# Designing a nanobody against an archaeal NusA-like factor

The target is the NusA-like transcription termination signal-binding factor of a Candidatus Woesearchaeota archaeon.

Target sequence: MVIKLNADTIFQMRLFRDITYVSCTDCFQVNNTLIFVTKKGDVGKAIGPQGRNIKTLRDKTNKNIKILEQSADCCSLIKNYLFPIKPKNCELVDQDGRQTAQIEFNSSRERRYLLDNQQRGLKELKEIVARYYSAVKDIRIL

Starting nanobody, numbered sequentially rather than by an antibody scheme: DVQLVESGGGLVQPGGSLRLSCAASESSFSKYVMAWYRQGPGEQRELVAVIDTKGEAYYADSVKGRFTISRDNAKNMVYLLMSNLRPEDTAVYYCNRYNGKPWGQGTQVTVSS

Structure prediction before any mutation:
């Protein structure tokens, strides 16, 4: 996928590289969260020790920051989004061409990550999934 | 909670030049990414230019090659030099931290046809 570059996106990708020493493959915003996507294996380096790089990115962009690993499929993307929370299960259910991602957590406390604040996390995740997996029409938490 | 005062706007003929100034009150100014935005009549505010903490500049396609953003960290100032102005550059121009709030009053630039 070829990223359409404007001044905002060019600056954000450059800033990311300067701070993390990692190049991102995609950069976009969902509400007040700026999302950077890295190649597989680079996410830890990008985050930095104790999240130092995320803190610096937040300070310089005045946005919440989420760094995601590039994913081969929808459930891998969801698992990357949820890190360090590891869901009990994530399955893609296909019924008549309509796909739903189903997430099962190990505890109700972990579910709060997506459900708190009027489902802000779930809404954010749905937008991210829709960017990459248009066949997925819904995300449900079991 | 940076206080920002924009100035230097005015009426100018097409093809003309204008330099906008932005005075910031924050003592840690050099640590901020700074930006100029503009808002035309009935339009949403749009990003025009960004200058990072190293002084590197980034521009919207519509102004690239005509506008120059710069900063003076010793004086807590950000500037926007606008050249070859066009009627579509008519707007209220605002200075702020990149993605920052609150907004100042802005400075009106009017390019008469």
């Amino acid at each position: 996928m070829v990223i359409k570059l404007n001044a905002d996106t060019i600056f954000q990708m450059r800033l990311f590289r300067d701070i993390t020493y990692v190049s991102c493959t995609d950069c976009f915003q969902v509400n007040n969260t700026l999302i950077f996507v890295t190649k597989k294996g680079d996410v830890g380096k990008a985050i930095g020790p104790q999240g130092r790089n995320i803190k610096t990115l937040r300070d310089k962009t005045n946005k919440n920051i989420k760094i995601l690993e590039q994913s081969a499929d929808c459930c891998s993307l969801i698992k990357n989004y949820l890190f360090p929370i590891k869901p009990k299960n994530c399955e893609l259910v296909d019924q008549d061409g309509r796909q739903t991602a189903q997430i099962e957590f190990n505890s109700s406390r972990e579910r709060r990550y997506l459900l708190d604040n009027q489902q802000r996390g779930l809404k954010e995740l749905k937008e991210i999934v829709a960017r990459y997996y248009s066949a997925v029409k819904d995300i449900r938490i079991l | 909670d940076v206080q920002l005062v924009e100035s230097g706007g005015g009426l100018v003929q097409p093809g003309g030049s204008l330099r906008l100034s932005c005075a910031a009150s924050e003592s840690s100014f050099s640590k901020y990414v700074m930006a100029w935005y503009r808002q035309g009549p009935g339009e949403q505010r749009e990003l025009v230019a960004v200058i990072d903490t190293k002084g590197e500049a980034y521009y919207a396609d519509s102004v690239k090659g005509r506008f120059t953003i710069s900063r003076d960290n010793a004086k807590n100032m950000v500037y926007l030099l606008m050249s070859n102005l066009r009627p579509e550059d008519t707007a209220v121009y605002y200075c702020n931290r990149y993605n920052g709030k609150p907004w100042g009053q802005g400075t009106q630039v009017t390019v008469s046809s």

All structures and outcomes here come from comparing computed models, and none is measured.

## Round 1

Q: T53Y and E56M alter CDR2 of the starting binder, which has no reliable modelled pose and so no known contacts. Which is predicted to bind more strongly, the variant or the start?

A: The variant, by far, and it becomes the current lead. Tyr53 rests against target Lys60, and Met56 against target Phe11 and Arg14. Larger, less polar side chains probably suit this helical face, though neither change can be credited alone.

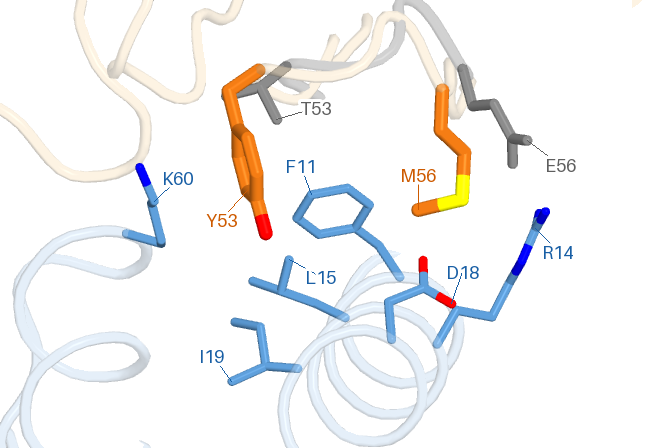
T53Y and E56M near target Phe11, Arg14 and Lys60, with old side chains gray, new ones orange and target residues blue. The close-ups each come from a single predicted structure, whose polar contacts are dashed; the text follows the consensus of the predictions, so the two can differ.

## Round 2

Q: Binder Tyr58 touches target Ala7 and Phe11 and hydrogen-bonds to the Ala7 backbone. Binder Tyr98 hydrogen-bonds to target Asp8 and Gln12, touches Asp8, Phe11 and Thr61, and bonds through its backbone to Asn62. Are Y58N and Y98D together harmful or helpful?

A: Very harmful, the prediction says, so both are dropped. The variant has no dependable pose. Two rings leave Phe11 at once, and the new aspartate may also repel target Asp8.

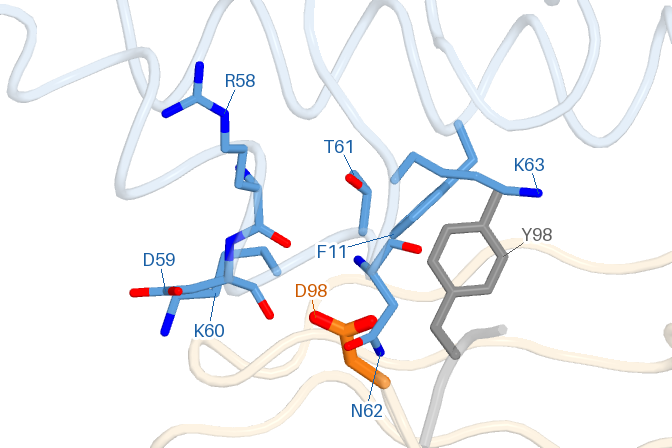
Y98D, laid onto the earlier pose, near target Phe11, Thr61 and Asn62.

## Round 3

Q: Binder Ala57, in CDR2, only grazes target Arg14. Does A57W reduce the binder's hold?

A: No, the predicted hold is about the same, and the current lead stays. Tryptophan also just brushes Arg14, which suggests that this side chain points away from the interface.

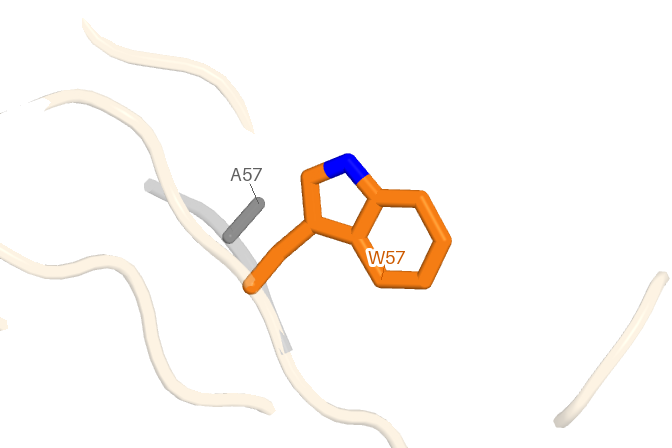
A57W, with no target residue close enough to be drawn.

## Round 4

Q: Binder Gly100, in CDR3, makes only faint contact with target Asn62. Does binding survive G100I intact?

A: No, it is predicted to weaken, and glycine stays. Ile100 presses against Asn62, but contacts shift elsewhere. Binder Tyr58 trades target Ala7, hydrogen bond included, for Ile10 and Arg14, while binder Met56 loses Arg14. Added bulk or a stiffer loop may nudge the whole binder into a poorer fit.

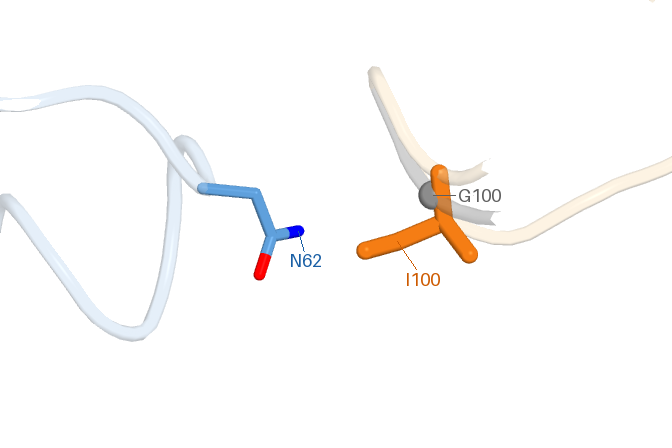
G100I beside target Asn62.

## Round 5

Q: Binder Tyr98 hydrogen-bonds to target Asp8, Gln12 and Asn62 and lies against Phe11 and Thr61. What is Y98L likely to do to binding?

A: Diminish it greatly, by prediction, so tyrosine stays. The model can no longer place the binder with confidence. Leucine is hydrophobic but has neither ring nor hydroxyl, and this site appears to need at least one of them.

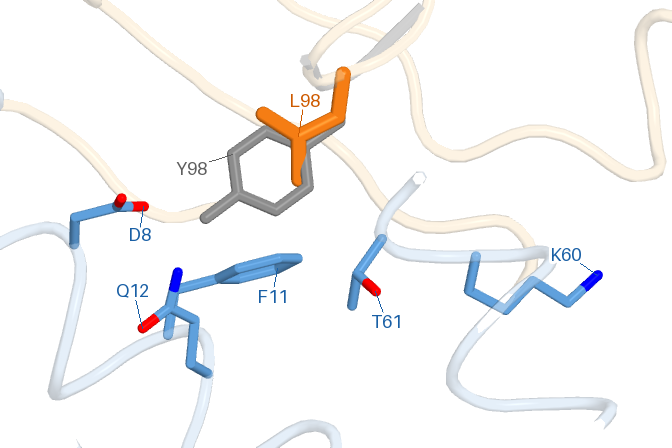
Y98L, laid onto the earlier pose, near target Asp8, Phe11 and Gln12.

## Round 6

Q: Binder Asp52 touches target Phe11 and sits near the like-charged target Asp18, while binder Tyr59 makes no lasting contact. Do D52S and Y59T make a weaker binder?

A: Not weaker but stronger in the model, and this variant becomes the current lead. Ser52 keeps the Phe11 contact, Thr59 stays off the target, and binder Met56 now reaches target Leu15. Relief of the repulsion with Asp18 is the likeliest reason, although the two changes are not tested apart.

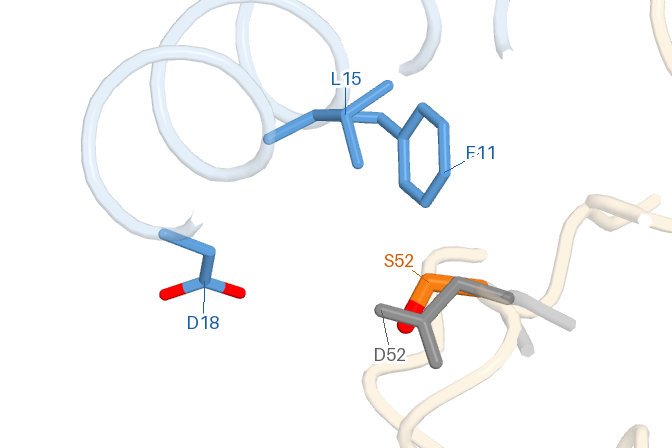
D52S near target Phe11, Leu15 and Asp18.

## Round 7

Q: In the current lead, binder Tyr58 touches only target Phe11. Which is predicted to bind more strongly, the Y58V variant or the current lead?

A: The variant appears stronger and takes over as the current lead. Val58 nestles against target Ala7, Ile10 and Phe11, and the binder's framework residue Leu47 gains contact with Ala7. A compact nonpolar side chain probably lets this hydrophobic patch sit closer. The ring at position 58 is thus dispensable, which points to Y98D as the likelier problem in round 2.

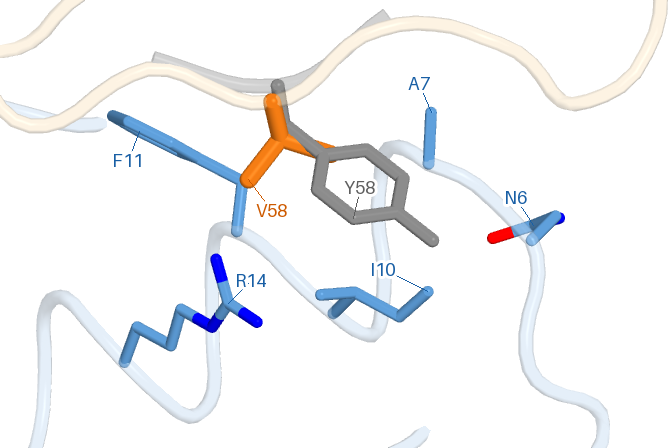
Y58V near target Ala7, Ile10 and Phe11.

## Round 8

Q: Binder Tyr53 leans on target Lys60, and binder Gly100 skims target Asn62. Are Y53R and G100S harmful or helpful?

A: Harmful, as modelled, and neither is kept. Arg53 puts a positive charge near Lys60, while Ser100 still hardly meets Asn62. Repulsion and lost ring packing are plausible causes, but giving up glycine may also cost something, as in round 4.

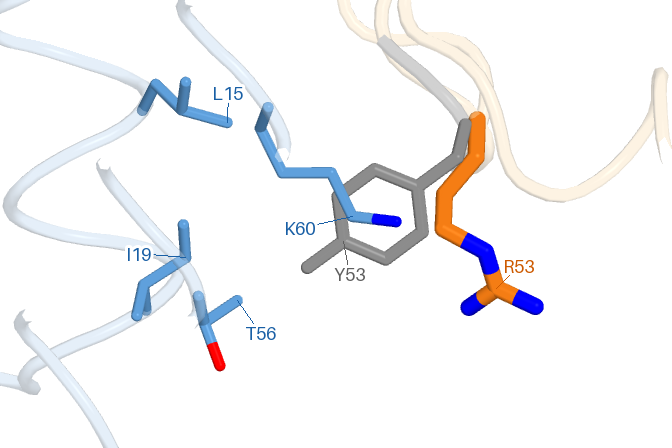
Y53R near target Leu15, Ile19 and Lys60.

## Round 9

Q: Binder Tyr53 lies along target Lys60. Binder Asn99 hydrogen-bonds to the backbone of target Thr61 and touches Lys63. Do Y53E and N99L reduce the hold?

A: Yes, the predicted hold is reduced, so the current lead stands. Glu53 forms a salt bridge with Lys60. Leu99 touches Thr61 and Lys63 but cannot make asparagine's hydrogen bond, and binder Arg97 loses its bond to target Asn62. An exposed salt bridge may not repay the lost ring and polar contacts.

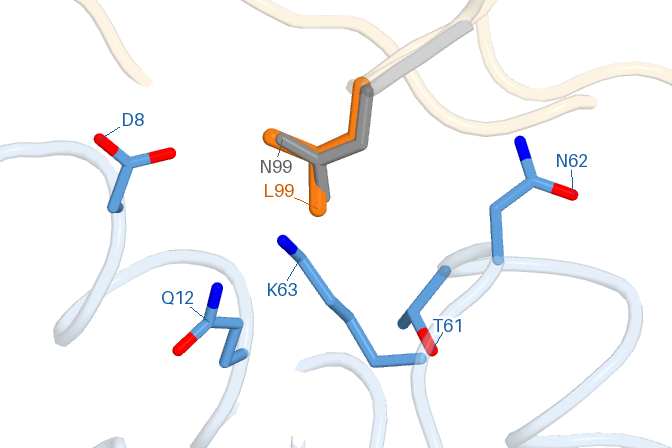
N99L near target Thr61, Asn62 and Lys63.

## Round 10

Q: Binder Lys31, in CDR1, hydrogen-bonds through its backbone to target Lys60, which binder Tyr53 also touches. Does binding survive K31R and Y53A intact?

A: No, the model has it weakening, and both are discarded. Arg31 keeps the backbone bond, whereas Ala53 makes no stable contact. Losing the ring against the lysine's hydrocarbon stem is the more likely cause.

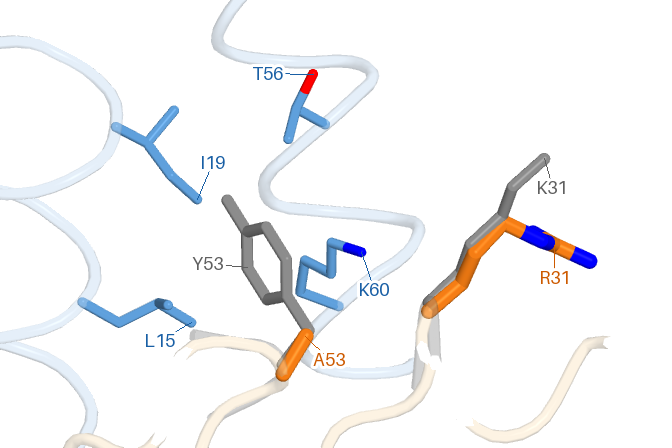
K31R and Y53A near target Thr56 and Lys60.

## Round 11

Q: Binder Tyr53 contacts target Lys60. Binder Tyr98 hydrogen-bonds to target Asp8 and Gln12, touches Asp8 and Phe11, and bonds through its backbone to Asn62. What are Y53W and Y98F likely to do?

A: Likely diminish binding, so both tyrosines stay. Trp53 extends to target Leu15 and Ile19 as well as Lys60. Phe98 touches Phe11 and Gln12 and keeps the backbone bond, but loses the hydroxyl's hydrogen bonds. Given round 5, the ring seems to sustain the pose and the hydroxyl to strengthen it, though tryptophan's own effect is unresolved.

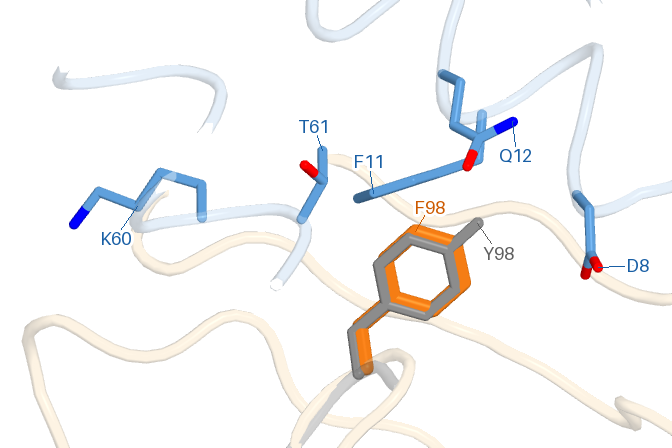
Y98F near target Asp8, Phe11 and Gln12.

## Round 12

Q: Binder Val33 touches target Phe11 and Lys60, and binder Asn99 engages target Thr61 and Lys63. Do V33S and N99D make a weaker binder?

A: Yes, a much weaker one by prediction, and the pair is set aside. No trustworthy pose remains. Serine removes nonpolar surface beside Phe11, and aspartate cannot donate a side-chain hydrogen bond to the Thr61 backbone. Either or both could be responsible.

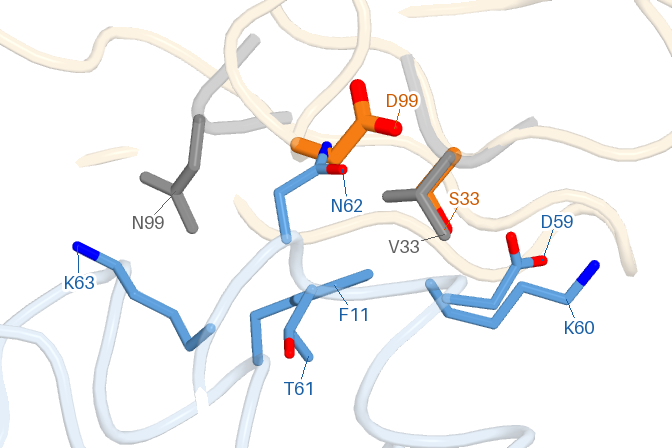
V33S and N99D, laid onto the earlier pose, near target Phe11, Lys60 and Thr61.

## Round 13

Q: Binder Val50, in CDR2, sits against target Phe11. Which is predicted to bind more strongly, the V50Y variant or the current lead?

A: The current lead, by a wide margin, so valine stays. Tyr50 keeps Phe11 and hydrogen-bonds to target Asp8, and target Leu15 passes from binder Met56 to Tyr53. However, binder Leu47 loses target Ala7 and Asp8. The large ring probably wedges the surfaces apart there.

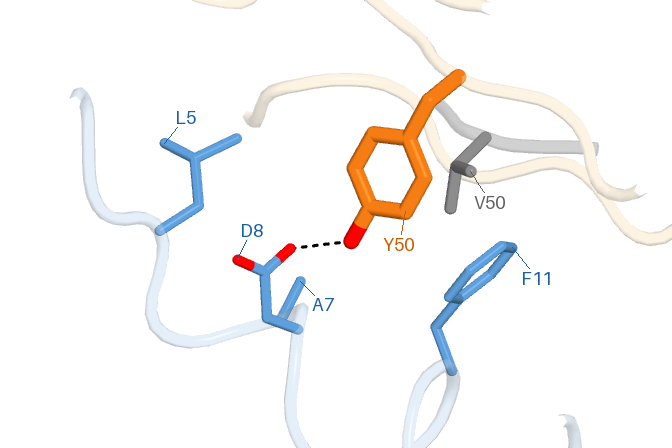
V50Y near target Ala7, Asp8 and Phe11.

## Round 14

Q: Binder Val33 touches target Phe11 and Lys60, and binder Val58 covers target Ala7, Ile10 and Phe11. Are V33P and V58D harmful or helpful?

A: Harmful in the prediction, and both valines remain. Pro33 keeps both contacts. Asp58 retains Phe11 and forms a salt bridge with target Arg14, but gives up Ala7 and Ile10, and binder Leu47 also leaves Ala7. Binder Arg97 and Tyr98 lose their bonds to target Asn62, while binder Asn99 gains one through its backbone. A charge probably fits the hydrophobic patch poorly, though proline may contribute.

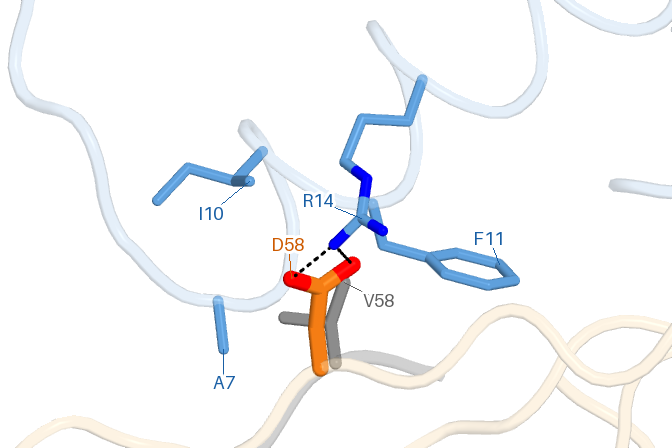
V58D near target Ala7, Ile10, Phe11 and Arg14.

## Round 15

Q: Binder Arg97 hydrogen-bonds to target Asn62 and the backbone of target Asp59. Binder Asn99 bonds to the target's Thr61 backbone and touches Lys63. Do R97E and N99H reduce the hold?

A: Yes, the computed hold is reduced, and neither is carried forward. Glu97 keeps Asn62 and His99 keeps Lys63, but both bonds to the target's backbone disappear. That loss may explain the result, as may a new negative charge near Asp59.

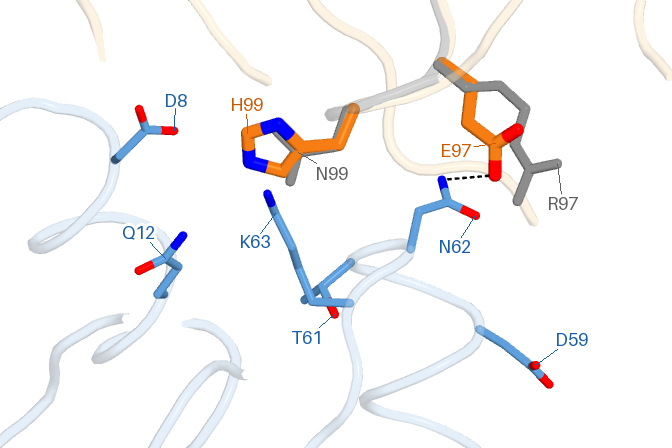
R97E and N99H near target Asp59, Thr61, Asn62 and Lys63.

## Round 16

Q: Binder Ile51 just brushes target Phe11, and binder Arg97 hydrogen-bonds to target Asp59 and Asn62. Does binding survive I51L and R97I intact?

A: Yes, it is predicted to be about the same, and the current lead is retained. Leu51 remains marginal, and Ile97 only grazes Asn62. Unless leucine compensates, arginine's hydrogen bonds add little. The drop in round 15 therefore more likely reflects the acidic charge or the loss of Asn99.

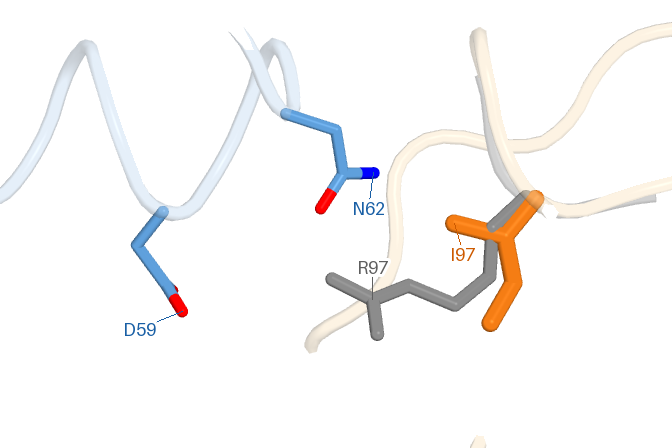
R97I near target Asp59 and Asn62.

## The final design

The best design overall comes from round 7. It carries D52S, T53Y, E56M, Y58V and Y59T, has a confidently modelled interface, and is predicted to bind far better than the start.

Final sequence: DVQLVESGGGLVQPGGSLRLSCAASESSFSKYVMAWYRQGPGEQRELVAVISYKGMAVTADSVKGRFTISRDNAKNMVYLLMSNLRPEDTAVYYCNRYNGKPWGQGTQVTVSS

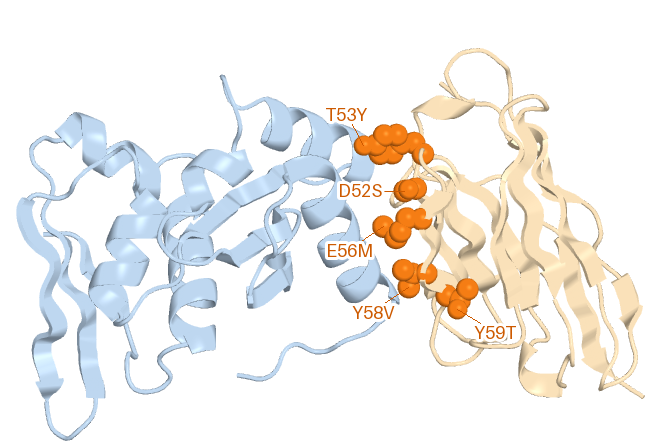
The final complex, with the target pale blue, the binder pale orange and side chains that differ from the start as orange spheres.

## What this target wants

The predictions favor a close, mostly nonpolar fit around target Phe11. Binder Val33, Val50, Ser52, Met56, Val58 and Tyr98 surround it, with Leu47 against target Ala7 and Asp8. Compact hydrophobic side chains suit binder positions 50 and 58, and probably 33. A small uncharged residue appears to suit 52, and methionine at 56 reaches target Arg14 and Leu15.

The models also favor tyrosine at binder position 98, where the ring meets target Phe11 and the hydroxyl bonds to Asp8 and Gln12. Tyr53 against target Lys60 and Asn99 against the target's Thr61 backbone are worth keeping, although their replacements all come paired with other changes. Binder position 57 looks tolerant, as do 51 and 97 toward the nonpolar changes tried.

The predictions disfavor bulk at binder positions 50 and 100, a nonaromatic residue at 98, and probably an acid at 52 or 58. A new salt bridge or hydrogen bond does not make up for lost packing in any of these models.